The binder covers a patch on a bacterial BrnT family toxin where a helix runs through a loop into a strand, flanked by neighbouring strands and a helix near the end of the chain. This surface offers both hydrophobic side chains and exposed backbone.

Target sequence: MEFEWDEEKNTANQRKHQISFEEATEVFCYPTHETVDSRLEYGEERFIVIGRNSKMLILTVVYTEREARIRIISARRANKQEERLYYEYCTQTY

Starting nanobody: EVQLVESGGGVVQPGGSLRLSCAASGFILSRNPSYWYRQAAGIERELIASINRFDIIMYVDSVKGRFTISRDNSENTMYLQMNSLRAEDTGLYYCATSLWEGRGTRLVWGQGTLVTVSS

All structures and outcomes here are computed rather than measured, each effect coming from a comparison of predicted interfaces. Residues are numbered sequentially along each chain, without an antibody numbering scheme. Edits are always to the binder, whose variable loops are called CDR1, CDR2 and CDR3.

## Variant 1: Positions 54 and 107

Is Phe54Met/Leu107Tyr a predicted improvement over the starting design?

Prediction: No, it's a step backward. In the starting binder, Phe54 of CDR2 rests against target Met1 and Ile70, while Leu107 of CDR3 touches target Pro31 and Cys90 and bonds backbone to backbone with Tyr89. The variant cannot be placed reliably on the target, and neither edit can be blamed alone.

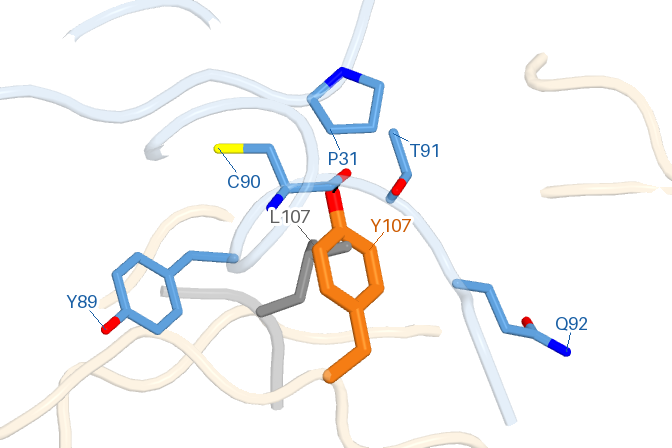
Leu107Tyr near target Pro31, Tyr89 and Cys90, with the old side chain gray, the new one orange and target residues blue. Here and below, any dashes link polar atoms that lie close in one sampled model; only those that persist from model to model count as bonds in the text.

## Variant 2: Position 50

Does Ser50Arg leave the modelled target bound more firmly than the starting design does?

Prediction: No, less firmly. Ser50 in CDR2 hydrogen-bonds to the backbone of target Cys29. No dependable arrangement emerges with arginine, which may be too long for a spot so close to the target's main chain.

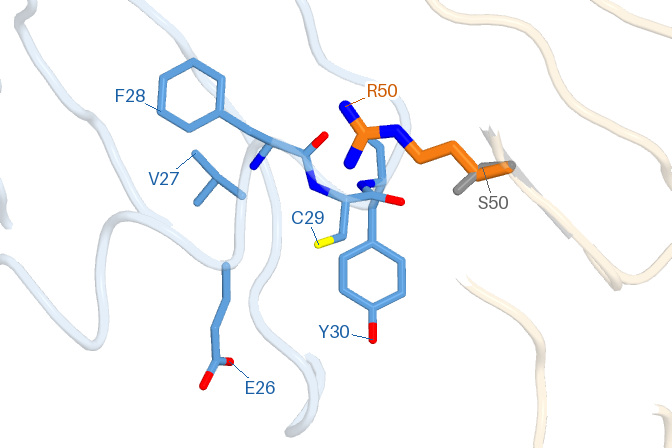
Ser50Arg, overlaid on the earlier pose, near target Phe28, Cys29 and Tyr30.

## Variant 3: Position 50

Would Ser50Tyr be expected to outcompete the starting design for the target?

Prediction: No, plausibly it would lose. Tyrosine keeps a hydroxyl, but carries it beyond a rigid ring, far from where serine meets target Cys29. Its own contacts are uncertain, though crowding would explain both replacements.

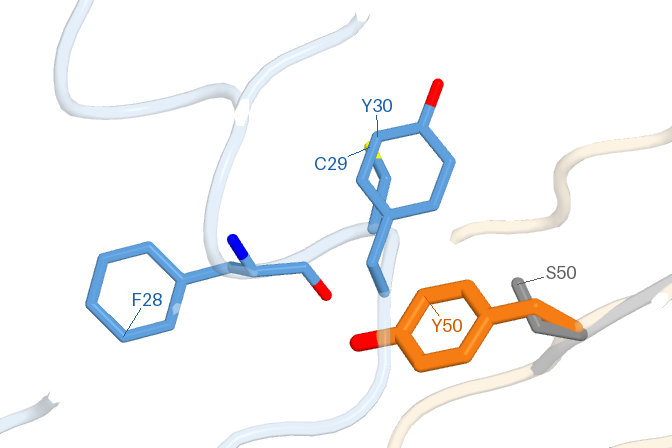
Ser50Tyr, overlaid on the earlier pose, beside target Phe28, Cys29 and Tyr30.

## Variant 4: Position 32

Would one anticipate Asn32Tyr to bind less well than the starting design?

Prediction: Yes, weaker binding is anticipated. Asn32 in CDR1 has no consistent contact with the target, and the tyrosine variant has no trustworthy placement, so contacts do not explain this loss.

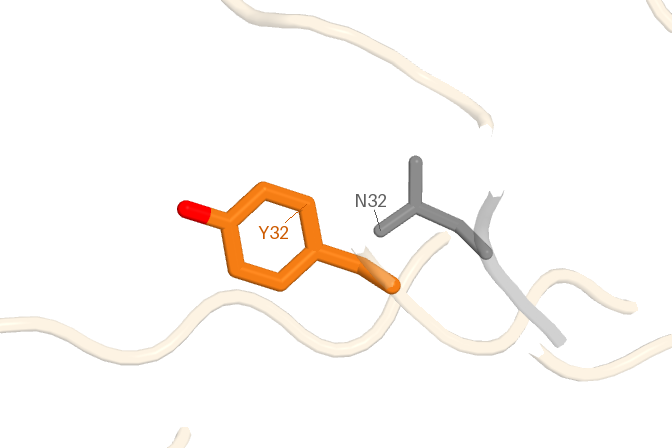
Asn32Tyr, with no target residue near enough to be drawn.

## Variant 5: Position 54

Is Phe54Arg an improvement in predicted binding over the starting design?

Prediction: No, it's on par, and the edit is not kept. The binder sits differently, exchanging phenylalanine's packing against target Met1 and Ile70 for a salt bridge to target Glu34. The charge pair may make up for the lost hydrophobic contact, although the shift complicates the comparison.

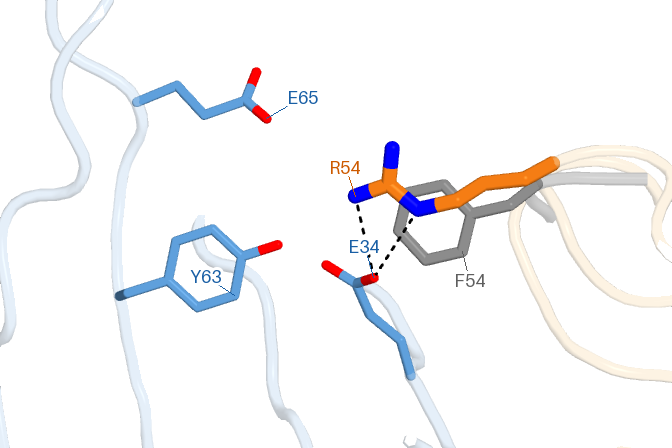
Phe54Arg near target Glu34, Tyr63 and Glu65, with the old binder overlaid on the new pose.

## Variant 6: Positions 105 and 106

Is Thr105Arg/Arg106Leu expected to hold the target more firmly than the starting design does?

Prediction: No, less firmly. Thr105 in CDR3 hydrogen-bonds along target Thr32, His33 and Glu34. Its neighbour Arg106 forms a salt bridge with target Glu88 and leans on Tyr89. The edits remove a short hydroxyl side chain and move a charge, either of which could matter, but the new complex is too uncertain to tell.

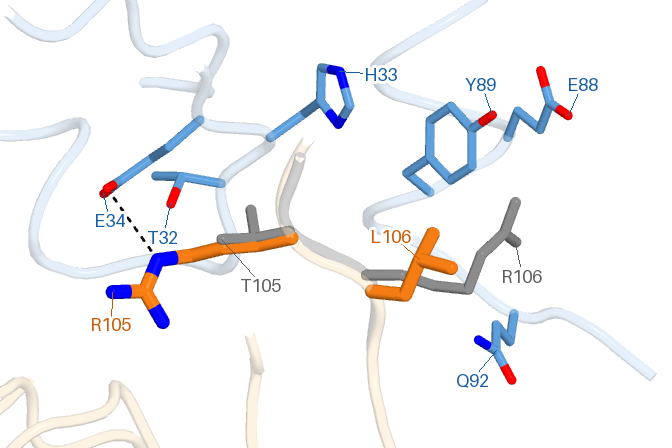
Thr105Arg/Arg106Leu with target Thr32, His33, Glu34, Glu88 and Tyr89.

## Variant 7: Position 54

Would Phe54Leu win a modelled competition with the starting design?

Prediction: No, plausibly it would lose. Leucine is hydrophobic, yet this variant finds no convincing fit. A shorter, branched side chain may not span target Met1 and Ile70 as the ring does, and it has no charge to offer in exchange.

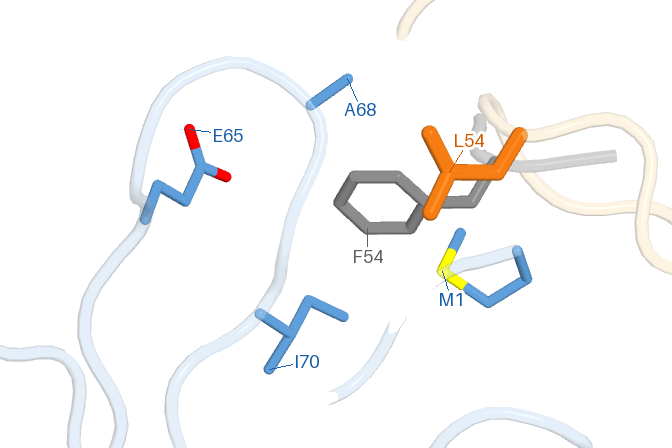
Phe54Leu, overlaid on the earlier pose, near target Met1, Glu65 and Ile70.

## Variant 8: Position 107

Should we expect Leu107His to bind less well than the starting design?

Prediction: Yes, weaker binding is expected. Leucine gives target Pro31 and Cys90 a nonpolar partner. Where histidine would sit is unresolved, but its polar ring plausibly suits that patch less well.

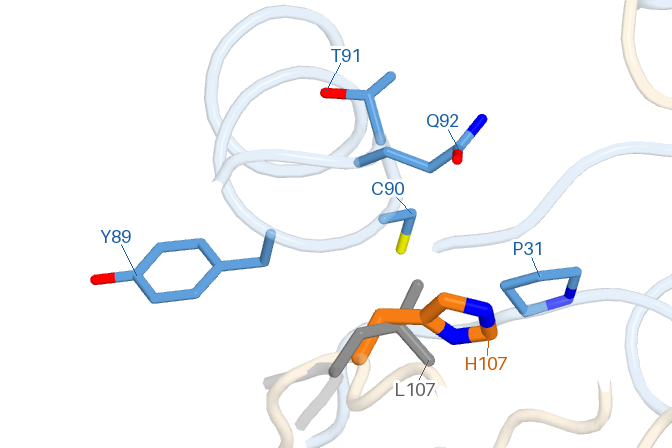
Leu107His beside target Pro31, Tyr89 and Cys90.

## Variant 9: Position 104

Is Gly104Thr a predicted improvement over the starting design?

Prediction: Yes, an improvement, and it becomes the best design so far. Gly104 in CDR3 only grazes target His33, Glu34 and Thr35. Threonine hydrogen-bonds to His33 and the Glu34 backbone and nestles against Thr35. Its hydroxyl and methyl groups seem to suit a strand that offers both polar and nonpolar partners. Elsewhere, binder Ser98 gains a hydrogen bond to target Tyr89, while some packing on target Tyr30 is lost.

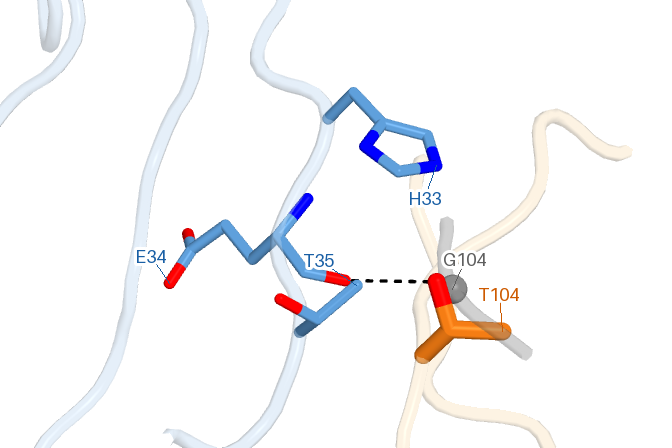
Gly104Thr alongside target His33, Glu34 and Thr35.

## Variant 10: Position 35

Does Tyr35Phe leave the modelled target bound more firmly than the best design so far does?

Prediction: No, just as firmly, so tyrosine stays. In CDR1, Tyr35 lies against target Pro31. Phenylalanine keeps that contact and also reaches target Tyr30, suggesting that the ring matters more than its hydroxyl in this design.

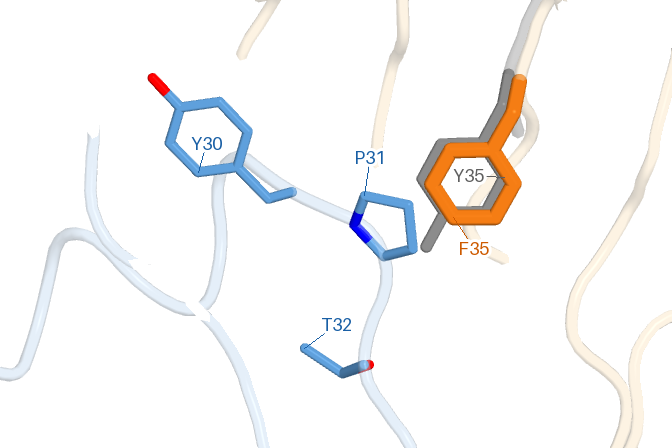
Tyr35Phe near target Tyr30, Pro31 and Thr32.

## Variant 11: Position 54

Would Phe54Trp be expected to outcompete the best design so far?

Prediction: Yes, plausibly it would, and the edit is carried forward. Tryptophan retains the contacts with target Met1 and Ile70, extends to Phe28, Tyr63 and Glu65, and hydrogen-bonds to Glu65. The larger ring system probably covers this mostly hydrophobic patch more fully, while its NH suits the acidic residue there.

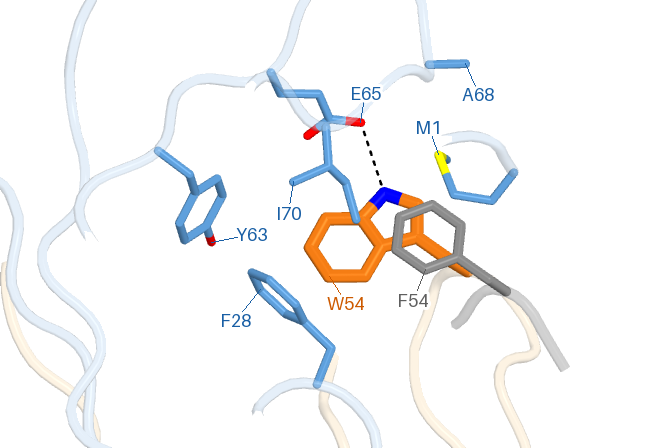
Phe54Trp among target Met1, Phe28, Tyr63, Glu65 and Ile70.

## Variant 12: Position 33

Would one anticipate Pro33Asn to bind less well than the best design so far?

Prediction: No, one would anticipate better binding, and the edit is kept. Pro33 in CDR1 only brushes target Thr32, whereas asparagine hydrogen-bonds to it. The amide likely supplies a polar partner that proline's ring cannot. Binder Arg53 also gains a hydrogen bond to target Tyr63.

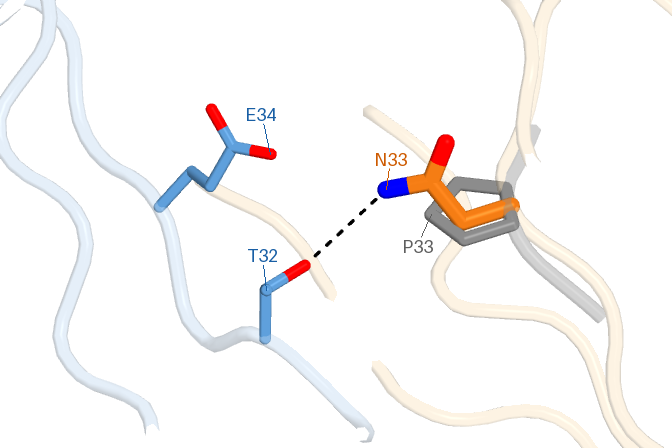
Pro33Asn near target Thr32 and Glu34.

## Variant 13: Position 103

Does Arg103Val improve on the best design so far in predicted binding?

Prediction: No, it's on par, and arginine remains. Both residues at this CDR3 position touch target Val36 and share a backbone hydrogen bond with it. That bond needs no particular side chain, which probably explains the tolerance.

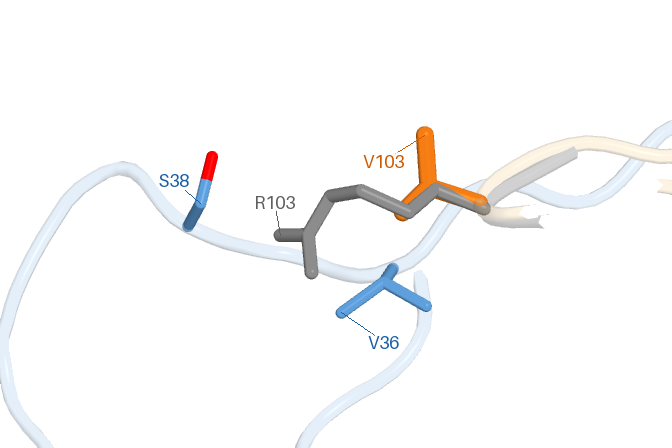
Arg103Val beside target Val36 and Ser38.

## Variant 14: Position 98

Is Ser98Asn expected to grip the target more firmly than the best design so far does?

Prediction: No, less firmly. Ser98 in CDR3 hydrogen-bonds to the target at Tyr89 and the Thr32 backbone. Asparagine preserves these bonds and adds packing against Tyr89, so its own contacts do not explain the decline. Binder Thr104 loses its bond to target His33, hinting that the extra bulk disturbs the loop.

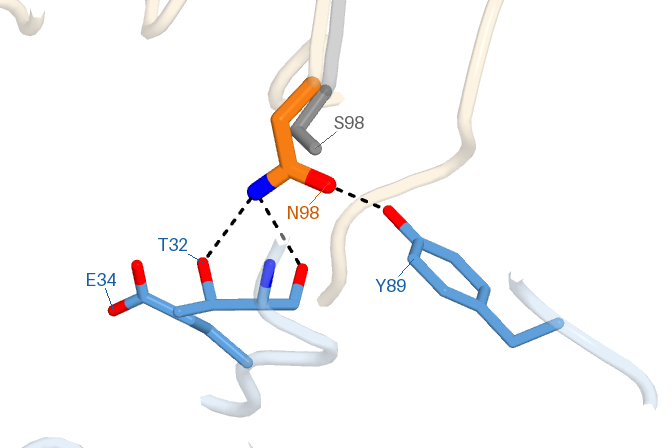
Ser98Asn with target Thr32, Glu34 and Tyr89.

## Variant 15: Position 35

Would Tyr35Pro be predicted to outcompete the best design so far?

Prediction: No, plausibly it would lose by a wide margin. Like tyrosine, proline touches target Pro31, but the surrounding interface rearranges. Despite some new contacts, binder Ser50 loses its bond to target Cys29, binder Leu47 leaves target Tyr30, and binder Ile56 leaves target Phe3. Proline lacks both an aromatic ring and a backbone NH, so it may distort this face of the nanobody.

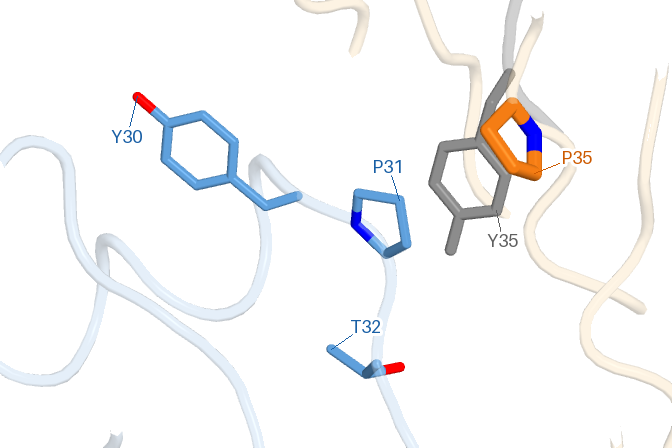
Tyr35Pro near target Tyr30, Pro31 and Thr32.

## Variant 16: Position 105

Should we expect Thr105Ile to bind less well than the best design so far?

Prediction: Yes, much weaker binding is expected. Binder Thr105 lies against target Glu34, bonds to that residue's backbone through both main chain and side chain, and hydrogen-bonds to target Tyr89. With isoleucine, no reliable complex emerges. Since it is branched like threonine but bulkier and wholly nonpolar, the missing hydroxyl is a likely cause.

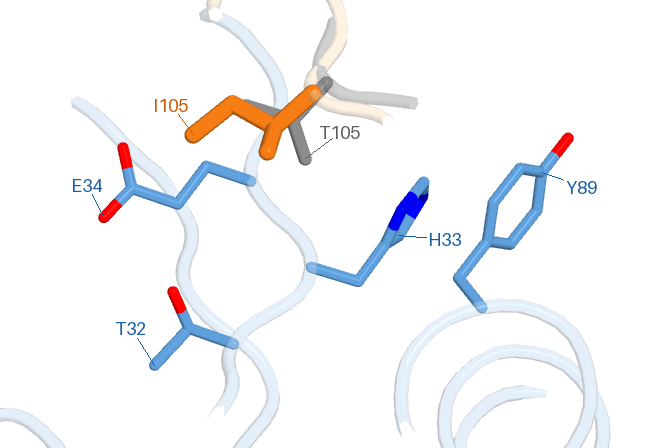
Thr105Ile beside target Thr32, His33, Glu34 and Tyr89.

## Variant 17: Positions 52 and 103

Is Asn52Met/Arg103Trp a predicted improvement over the best design so far?

Prediction: Yes, a large improvement, and both edits are carried forward. In CDR2, Asn52 hydrogen-bonds to the backbone of target Phe28, whereas methionine lies across Phe28 and Cys29. Its flexible, nonpolar chain may suit those hydrophobic residues better. Binder Trp103 repeats arginine's contacts with target Val36, and binder Tyr35 gains a hydrogen bond to target Thr32. This comparison alone cannot divide the credit between the edits.

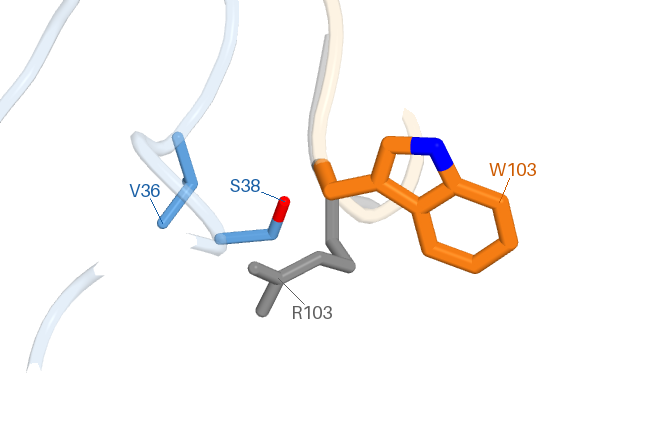
Arg103Trp beside target Val36 and Ser38.

## Variant 18: Position 98

Does Ser98Met leave the modelled target bound more firmly than the best design so far does?

Prediction: No, far less firmly. Methionine presses against target Thr32 and Cys90 but gives up serine's hydrogen bonds to the Thr32 backbone and Tyr89. Binder Tyr35 also loses its bonds to target Thr32, and binder Thr105 trades its bond to target Tyr89 for bonds to target His33. Together with the asparagine result, this suggests a tight polar site.

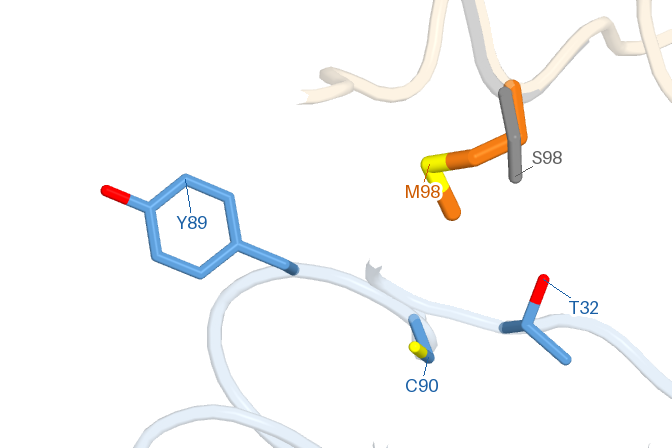
Ser98Met among target Thr32, Tyr89 and Cys90.

## Variant 19: Position 103

Would one anticipate Trp103Arg to bind less well than the best design so far?

Prediction: No, comparable binding is anticipated, and tryptophan stays. The packing and backbone bond with target Val36 are unchanged. Because this variant restores arginine while keeping binder Met52, it points to Asn52Met as the source of the large gain in variant 17.

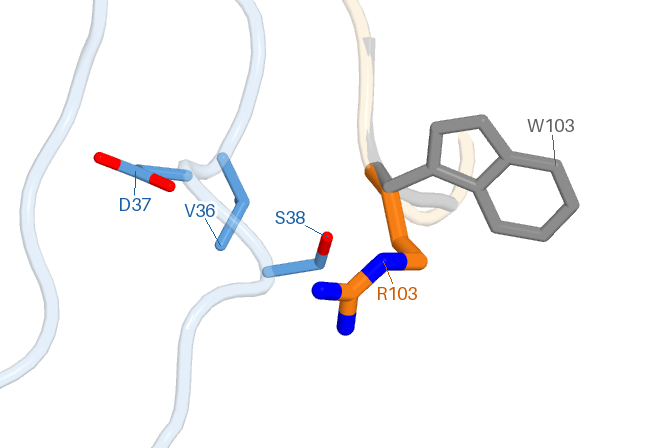
Trp103Arg near target Val36, Asp37 and Ser38.

## What this target wants

The best design overall carries Pro33Asn/Asn52Met/Phe54Trp/Arg103Trp/Gly104Thr. Its interface is modelled with confidence, and it is predicted to bind far better than the starting design.

Final sequence: EVQLVESGGGVVQPGGSLRLSCAASGFILSRNNSYWYRQAAGIERELIASIMRWDIIMYVDSVKGRFTISRDNSENTMYLQMNSLRAEDTGLYYCATSLWEGWTTRLVWGQGTLVTVSS

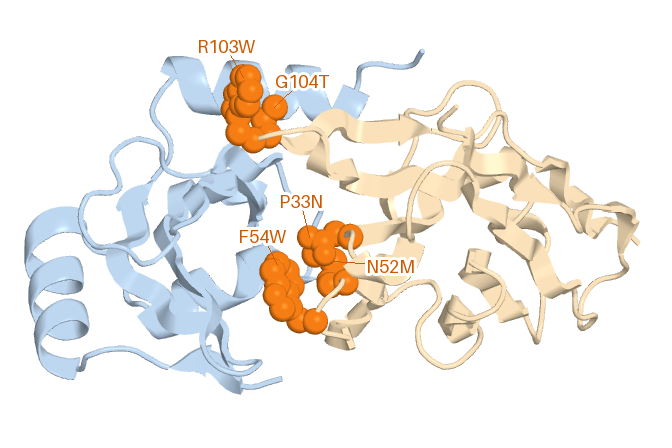
The whole final complex, with the target pale blue, the binder pale orange and the side chains that differ from the start as orange spheres.

The predictions favor generous hydrophobic packing from the binder's CDR2: methionine at 52 against target Phe28 and Cys29, and tryptophan at 54 covering target Met1, Phe28, Tyr63 and Ile70 while bonding to Glu65. They also favor an aromatic ring at binder position 35 against target Pro31, and leucine at 107 beside target Tyr89 and Cys90.

Around target Thr32 to Thr35 and Tyr89, the preference turns to compact hydrogen-bonding side chains, supplied by binder Asn33, Ser98, Thr104 and Thr105. Binder Ser50 plays a similar part at the backbone of target Cys29. Binder position 103 bonds through its main chain and accepts arginine, valine or tryptophan. Binder Arg53 pairs with target Glu65, and binder Trp100 covers target Glu34 to Val36 and Phe47, but no variant tests either.

The predictions argue against added bulk at binder positions 50 and 98, tyrosine at 32, leucine at 54 and histidine at 107. They argue most strongly against proline at 35 and against replacing the small hydroxyl side chains at 98 and 105 with larger nonpolar ones.